# Mutating a nanobody against YgiN

Our target is the bacterial quinol monooxygenase YgiN: MVTVVAKVVANKNSIEAVKAELLKLVAPTRKEAGCIEYRLHQDNTDPATFIFYENWESMEHLGQHMESPHFKAYIAAVDGLVADKTVHLMTEL

Our starting nanobody, numbered sequentially along its chain, is: QVQLVESGGGLVQAGGSLRLSCAASRRIDDKYAMAWFRQAPGKEREFVAKINDIVNRITYGDSVKGRFTISRDKGKNTVYLQMDSLKPEDTAVYYCAAGDFFWAGSGASQYDYWGQGTQVTVSS

The predicted pose of the binder on its target:
């Protein structure tokens, strides 16, 4: 099992556009093989900051997700609209 | 800072083969996916191939699938593009690129580091 925390910070003038694209990911991703958990959050203080909390059965399933049509569409749609992106791949202790 | 230097370009007859190399100026750790892009005169930069060791994935553009092979040495400082069954339409400047393993896909804007390019010319 691999845990993913992915942070996306939208440009100030693109918050609603980025939020809309991130929301589009949720339903298709939850239908993927190996998706255990896929939850999108917005920071309570900084509305430009969004965090995905994810659990996948394997690194292979995560890799398949990253090549999915919905993930590729998301990446293309937010290109140039985000100020910062980070990701942590983690193991539960 | 990562500097990327391509080599191995040249002139080759249609049906021939070339192997491109991309040397990184320092160790590329497990944070990067590596890709090849190409740009023909008057065209946009086109995705060719990506190798992502972190999730064990290799991806090819449709126009090169089955003919080109991307690979990486175990030291992860050098990426290769083996180009077989070359066609005149493969003529372009070929660029090596590095981007975040999670975020960099097939779009050129998703890559942070770029080489200067190496010319490949395929004659009929």
């Amino acid at each position: 099992m691999v845990t993913v925390v992915a942070k996306v910070v939208a440009n100030k003038n693109s918050i609603e556009a980025v939020k809309a694209e991130l929301l589009k990911l949720v339903a298709p991703t939850r239908k993927e093989a190996g998706c255990i958990e896929y939850r999108l959050h917005q920071d309570n203080t900084d509305p430009a900051t969004f965090i995905f909390y994810e659990n996948w059965e394997s690194m292979e399933h995560l890799g398949q997700h990253m090549e999915s049509p919905h993930f590729k569409a998301y990446i293309a749609a937010v290109d140039g609209l985000v100020a910062d992106k980070t990701v942590h791949l983690m193991t539960e202790l | 800072q990562v500097q990327l230097v391509e080599s191995g370009g040249g002139l080759v007859q249609a049906g021939g083969s070339l192997r491109l190399s991309c040397a990184a100026s320092r160790r590329i750790d497990d944070k990067y996916a590596m890709a090849w892009f190409r740009q023909a005169p008057g065209k946009e930069r086109e995705f060719v191939a990506k190798i992502n060791d972190i999730v064990n994935r290799i991806t090819y553009g449709d126009s090169v699938k089955g003919r080109f092979t991307i690979s990486r040495d175990k030291g992860k400082n050098t990426v290769y593009l083996q180009m077989d069954s070359l066609k005149p339409e493969d003529t372009a400047v070929y660029y090596c690129a590095a981007g975040d393993f999670f975020w960099a896909g097939s779009g050129a804007s998703q890559y942070d580091y770029w080489g200067q390019g190496t010319q490949v010319t395929v004659s009929s």

Nothing here is measured at the bench; every structure and every effect on binding is a model's prediction.

## Trial 1: W103Q

We begin in the binder's CDR3, where W103 rests against the target's Y74, I75 and K85. W103Q comes out far behind in the prediction, with no reliable placement for the nanobody. Glutamine is smaller and polar, and probably cannot replace the broad hydrophobic face of an indole.

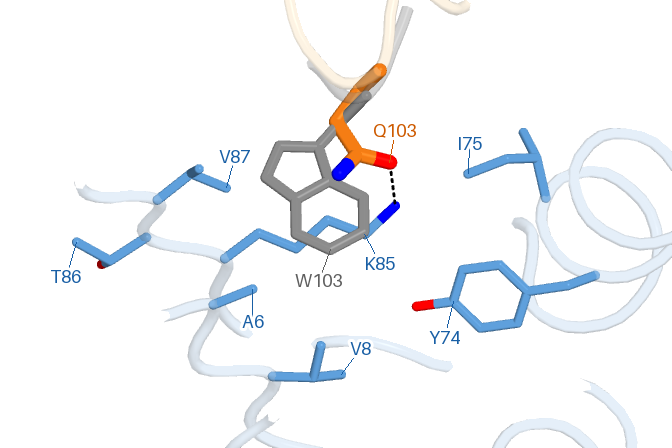
W103Q near the target's Y74, I75 and K85, with the old side chain gray, the new one orange and target residues blue. Throughout, dashed lines are the polar contacts of just the one model drawn; only those that persist from model to model count as bonds in the text.

## Trial 2: R57S

Now to CDR2, where R57 lies against G63 and Q64 of a target helix. Shortening it to serine is predicted to be neutral. S57 only grazes the target's E67, so the arginine's contacts seem dispensable.

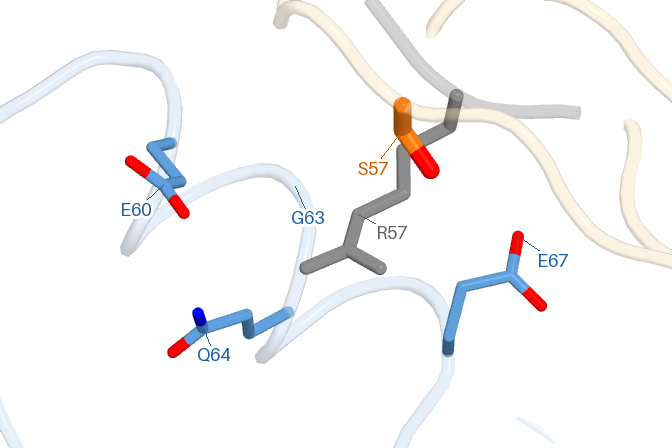
R57S beside the target's G63, Q64 and E67.

## Trial 3: R57Q

What about glutamine for that same arginine? The prediction is again level. Q57 still meets the target's G63, and the binder's N56 gains packing and a hydrogen bond with the target's E60, to no net advantage. We keep the starting design.

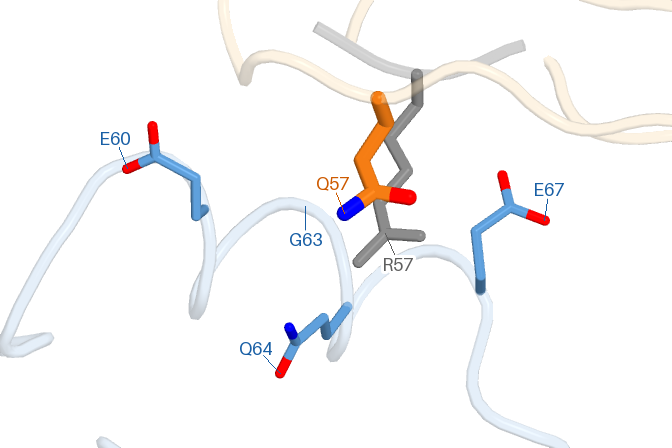
R57Q with the target's E60, G63, Q64 and E67.

## Trial 4: I54S and F102L

In CDR2, I54 just brushes the target's M59 and L89; in CDR3, F102 nestles against the target's M66, F71 and V87. Together, I54S and F102L are predicted to be strongly deleterious, and the model finds no convincing complex. Both remove hydrophobic bulk, but we cannot apportion the blame.

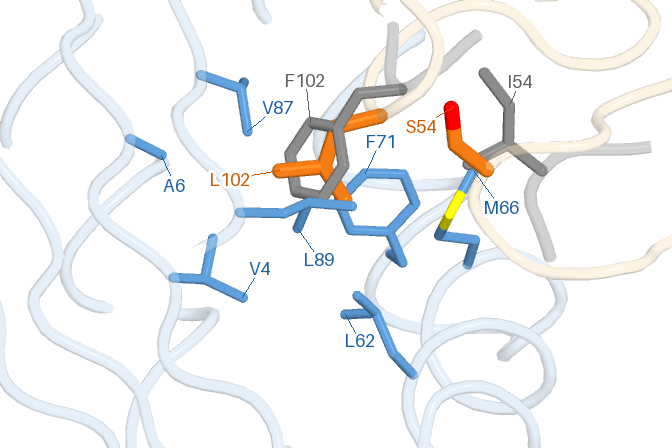
I54S and F102L near the target's M66, F71, V87 and L89.

## Trial 5: R57T

We return to R57, alongside the target's G63 and Q64, and try threonine. R57T comes out ahead in the prediction and gives us a new working design. T57 sits against the target's G63. A compact, branched side chain may suit the shallow surface over a glycine, though glutamine touches it too, so contacts alone don't explain the gain.

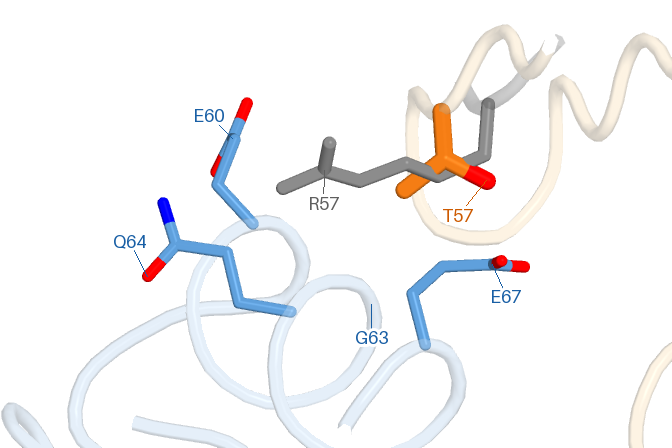
R57T facing the target's G63, Q64 and E67.

## Trial 6: F101W

In CDR3, F101 covers V87 and L89 on a target strand. Enlarging it to tryptophan leaves the prediction about where it was. W101 additionally reaches the target's M66, and the binder's T59 settles against the target's E67. There seems to be room for a larger ring but little reward, and F101 stays.

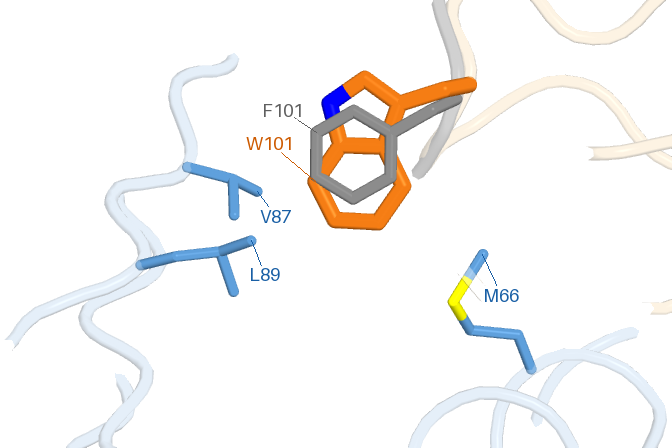
F101W with the target's M66, V87 and L89.

## Trial 7: F102Y

Next we add a hydroxyl to F102, the ring among the target's M66, F71 and V87. This is predicted to be neutral, so the working design stands. Y102 keeps those neighbours, touches the target's A6 and hydrogen-bonds to its E54. Perhaps the bond only repays the cost of taking the hydroxyl out of water.

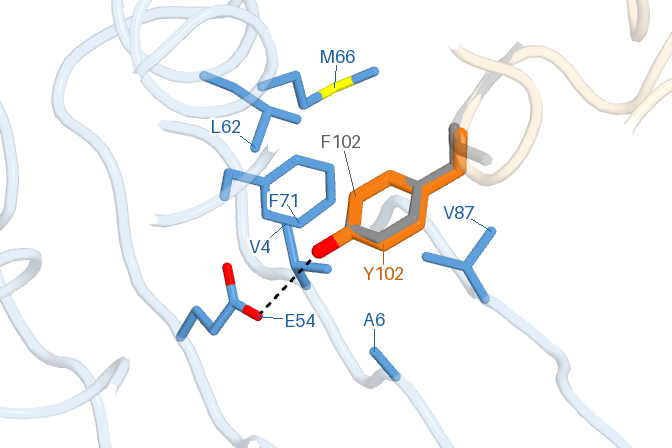
F102Y among the target's A6, E54, M66, F71 and V87.

## Trial 8: K50Y and W103L

K50, in CDR2, forms a salt bridge with the target's E67, while W103 now lies against the target's V8, Y74, I75 and K85. With K50Y and W103L, the design falls far behind in the prediction and cannot be placed with confidence. Losing the charge pair, the large ring or both could be responsible.

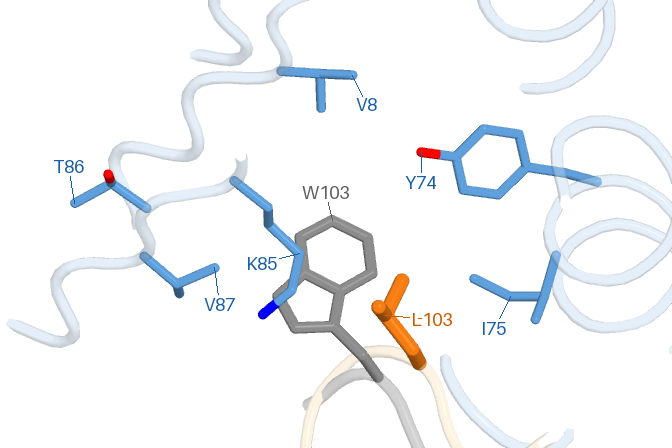
W103L near the target's V8, Y74, I75 and K85.

## Trial 9: V55F

V55, in CDR2, fits against the target's helical M59, L62, G63 and M66. Phenylalanine here is predicted to be deleterious. It touches the same residues, but the binder's T57 loses its contact with the target's G63. The bulkier ring may be propping the loop away from the helix.

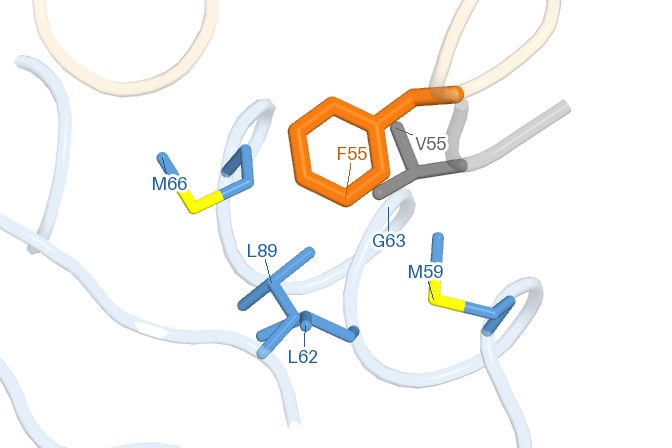
V55F against the target's M59, L62, G63 and M66.

## Trial 10: T59I

The binder's T59, also in CDR2, hydrogen-bonds to the target's E67. T59I makes no real difference in the prediction and is left aside. Isoleucine leans on the glutamate instead, suggesting that packing can stand in for this bond.

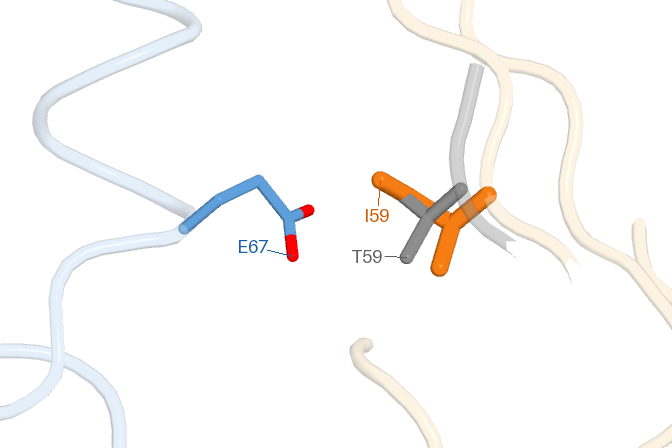
T59I beside the target's E67.

## Trial 11: F102R

Now we put arginine in place of F102, amid the target's M66, F71 and V87. The mutation is predicted to be strongly deleterious. Yet R102 keeps those contacts and forms a salt bridge with the target's E54, while the binder's F101 gains the target's M66. Burying a charge in such greasy surroundings probably costs more than the bridge returns.

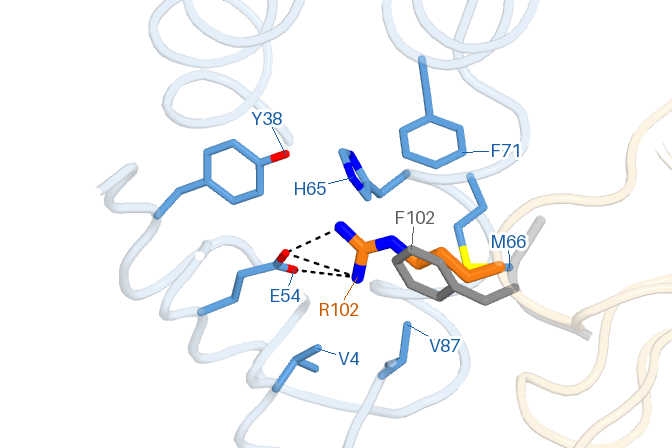
F102R among the target's E54, M66, F71 and V87.

## Trial 12: K50N

Here we change K50, the partner of the target's E67, on its own. K50N comes out behind in the prediction. The short, uncharged asparagine makes no lasting contact, and although the binder's F102 picks up the target's V4, the lost salt bridge likely matters more.

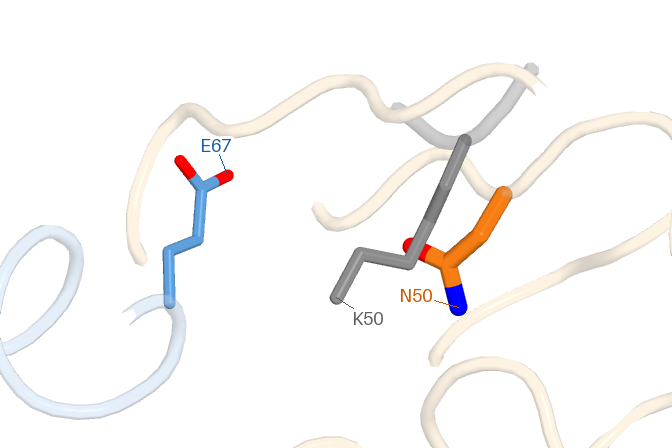
K50N and the target's E67.

## Trial 13: F102Y and G105S

We revisit F102Y, next to the target's M66, F71 and V87, together with G105S at a CDR3 glycine that has no stable contact. The pair is predicted to be beneficial, and both mutations enter the working design. Y102 again reaches the target's A6 and hydrogen-bonds to its E54; S105 only skims the target's K72. Since F102Y alone was neutral, the serine seems to contribute, perhaps by restraining the loop, but we have not seen it without the tyrosine.

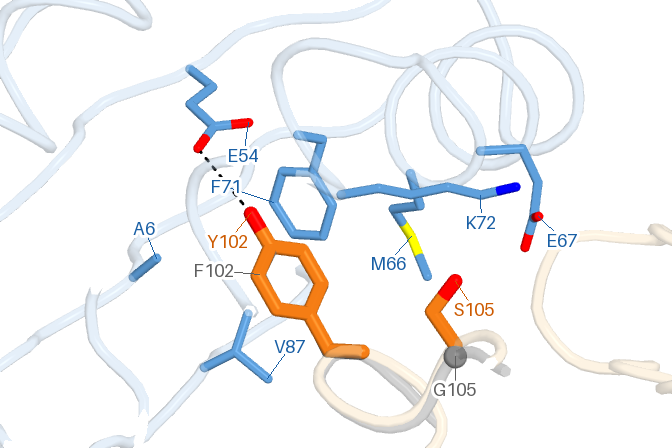
F102Y and G105S with the target's A6, E54, M66, F71, V87 and K72.

## Trial 14: S106L

One step along CDR3, S106 has no persistent contact with the target. Leucine here comes out ahead in the prediction, and we carry it forward. L106 makes only a glancing contact with the target's K72, which hardly explains the result.

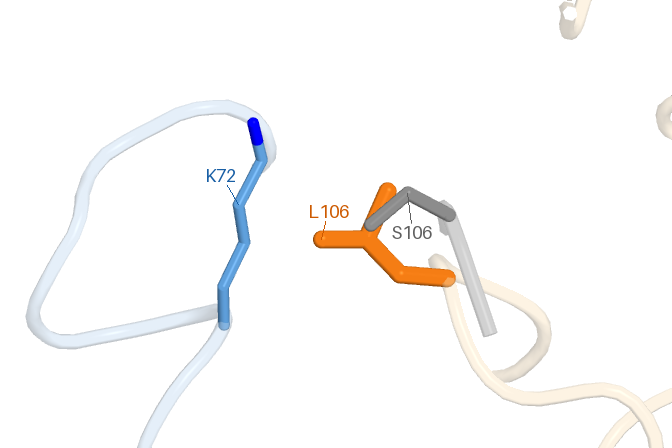
S106L near the target's K72.

## Trial 15: V55W and F101V

This trial enlarges V55, against the target's M59, L62, G63 and M66, and shrinks F101, over the target's V87 and L89. V55W with F101V is predicted to be strongly deleterious, leaving no trustworthy binding arrangement. Crowding at binder position 55 would fit what we saw with phenylalanine, but the lost ring at 101 may matter too.

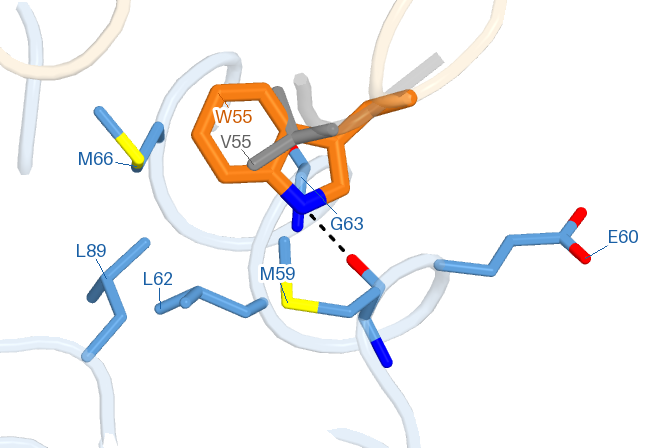
V55W by the target's M59, L62, G63 and M66.

## Trial 16: F101W

Does tryptophan for F101, over the target's V87 and L89, behave differently in the current working design? It is again predicted to be neutral, and we keep phenylalanine. W101 adds the target's L62 and M66, while the binder's V55 loses the target's M59, so the changes may offset each other.

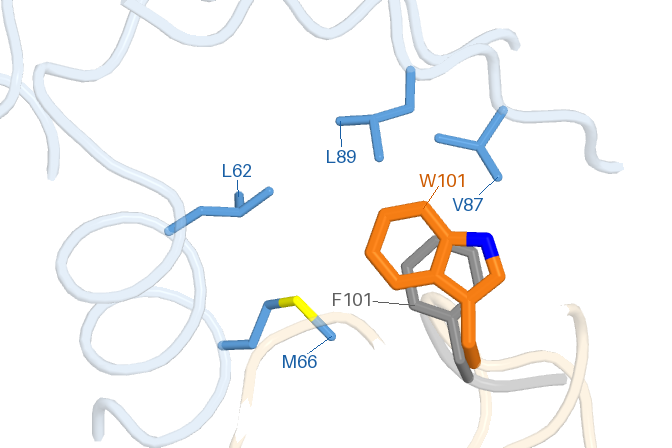
F101W with the target's L62, M66, V87 and L89.

## Trial 17: I54L

I54 makes only light contact with the target's M59 and L89. With leucine the prediction holds steady, so I54 remains. L54 sits more firmly against the target's L89, and the binder's F101 gains the target's M66, but either isomer apparently serves at this edge.

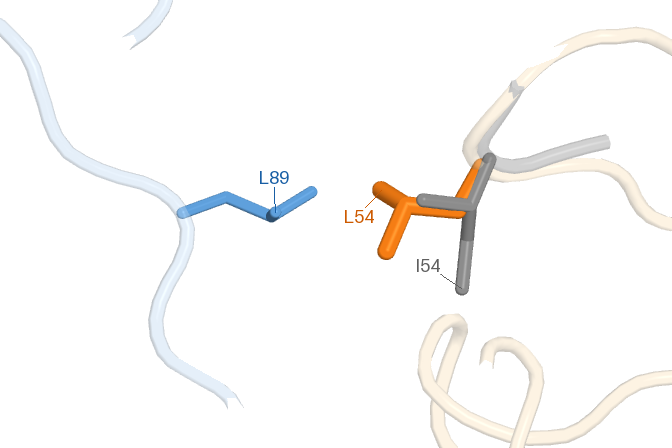
I54L beside the target's L89.

## Trial 18: G107L and Q110N

Further along CDR3, G107 has no consistent partner and Q110 rests against the target's I75. G107L with Q110N is predicted to be neutral, and neither is kept. L107 meets the target's A76 and D79, while N110 only brushes its I75 and D79. The binder's Y102 and S105 also gain the target's V4 and I75, respectively. Added contacts need not improve a prediction.

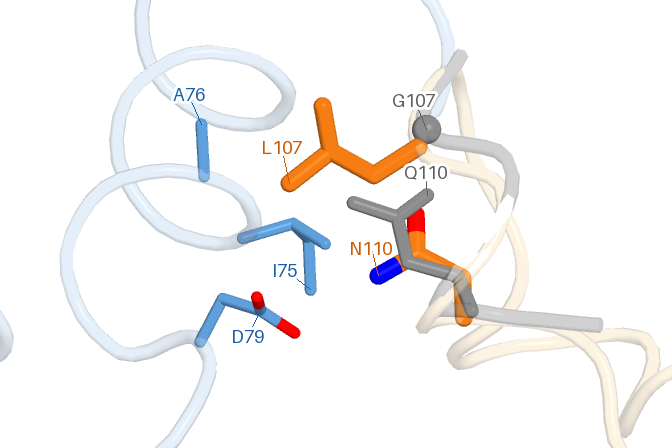
G107L and Q110N near the target's I75, A76 and D79.

## Trial 19: D100E and L106Y

In CDR3, D100 grazes the target's V87, and L106 the target's K72. D100E with L106Y comes out behind in the prediction. E100 has no regular contact, whereas Y106 lies against the target's K72 and hydrogen-bonds to it. These contacts don't explain the setback, and we cannot separate the two mutations.

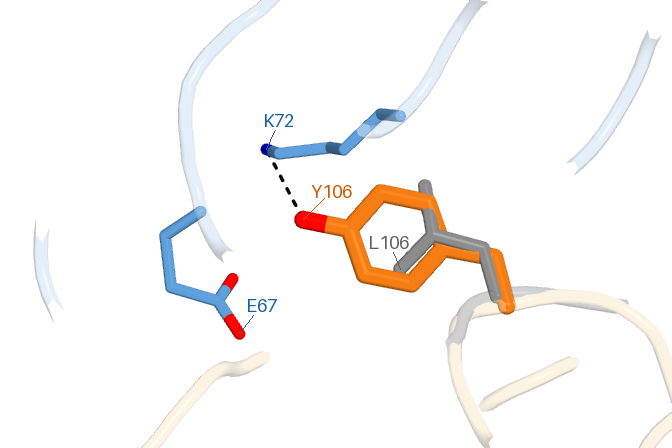
L106Y with the target's E67 and K72.

## The design with R57T, F102Y, G105S and S106L

Our best design comes out far ahead of the start in the prediction, with a confidently modelled interface: QVQLVESGGGLVQAGGSLRLSCAASRRIDDKYAMAWFRQAPGKEREFVAKINDIVNTITYGDSVKGRFTISRDKGKNTVYLQMDSLKPEDTAVYYCAAGDFYWASLGASQYDYWGQGTQVTVSS

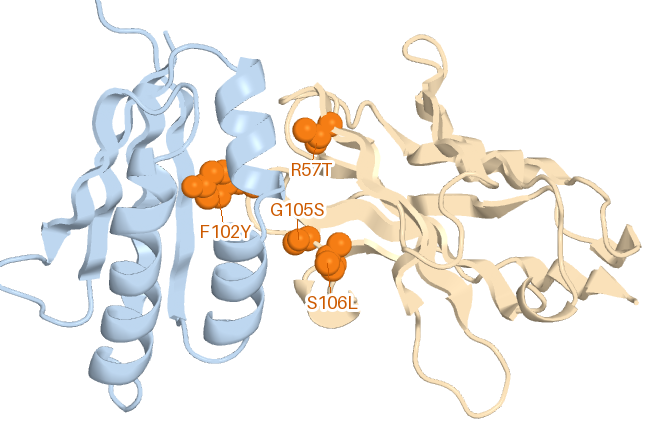
The final complex, with the target pale blue, the binder pale orange and side chains that differ from the start as orange spheres.

So what does YgiN want? The predictions favor aromatic rings on CDR3, covering hydrophobic patches on the target's strands and helices. Binder position 101 takes phenylalanine or tryptophan over the target's V87 and L89. Position 102 takes phenylalanine or tyrosine among the target's M66, F71 and V87, with tyrosine also reaching E54. Position 103 favors tryptophan, against the target's V8, Y74, I75, K85 and T86.

In CDR2, the predictions favor compact side chains along the target helix around G63: valine at 55 and threonine at 57. Lysine at 50 pairs with the target's E67, while 59 accepts threonine or isoleucine. At the margin, the binder's S105, introduced with Y102, and L106 are favored despite little contact; its S109 hydrogen-bonds to the target's D79, and its Q110 rests against the target's I75.

The predictions argue against shrinking the binder's W103, burying a charge at 102, putting a bulky ring at 55, or giving up the salt bridge from K50.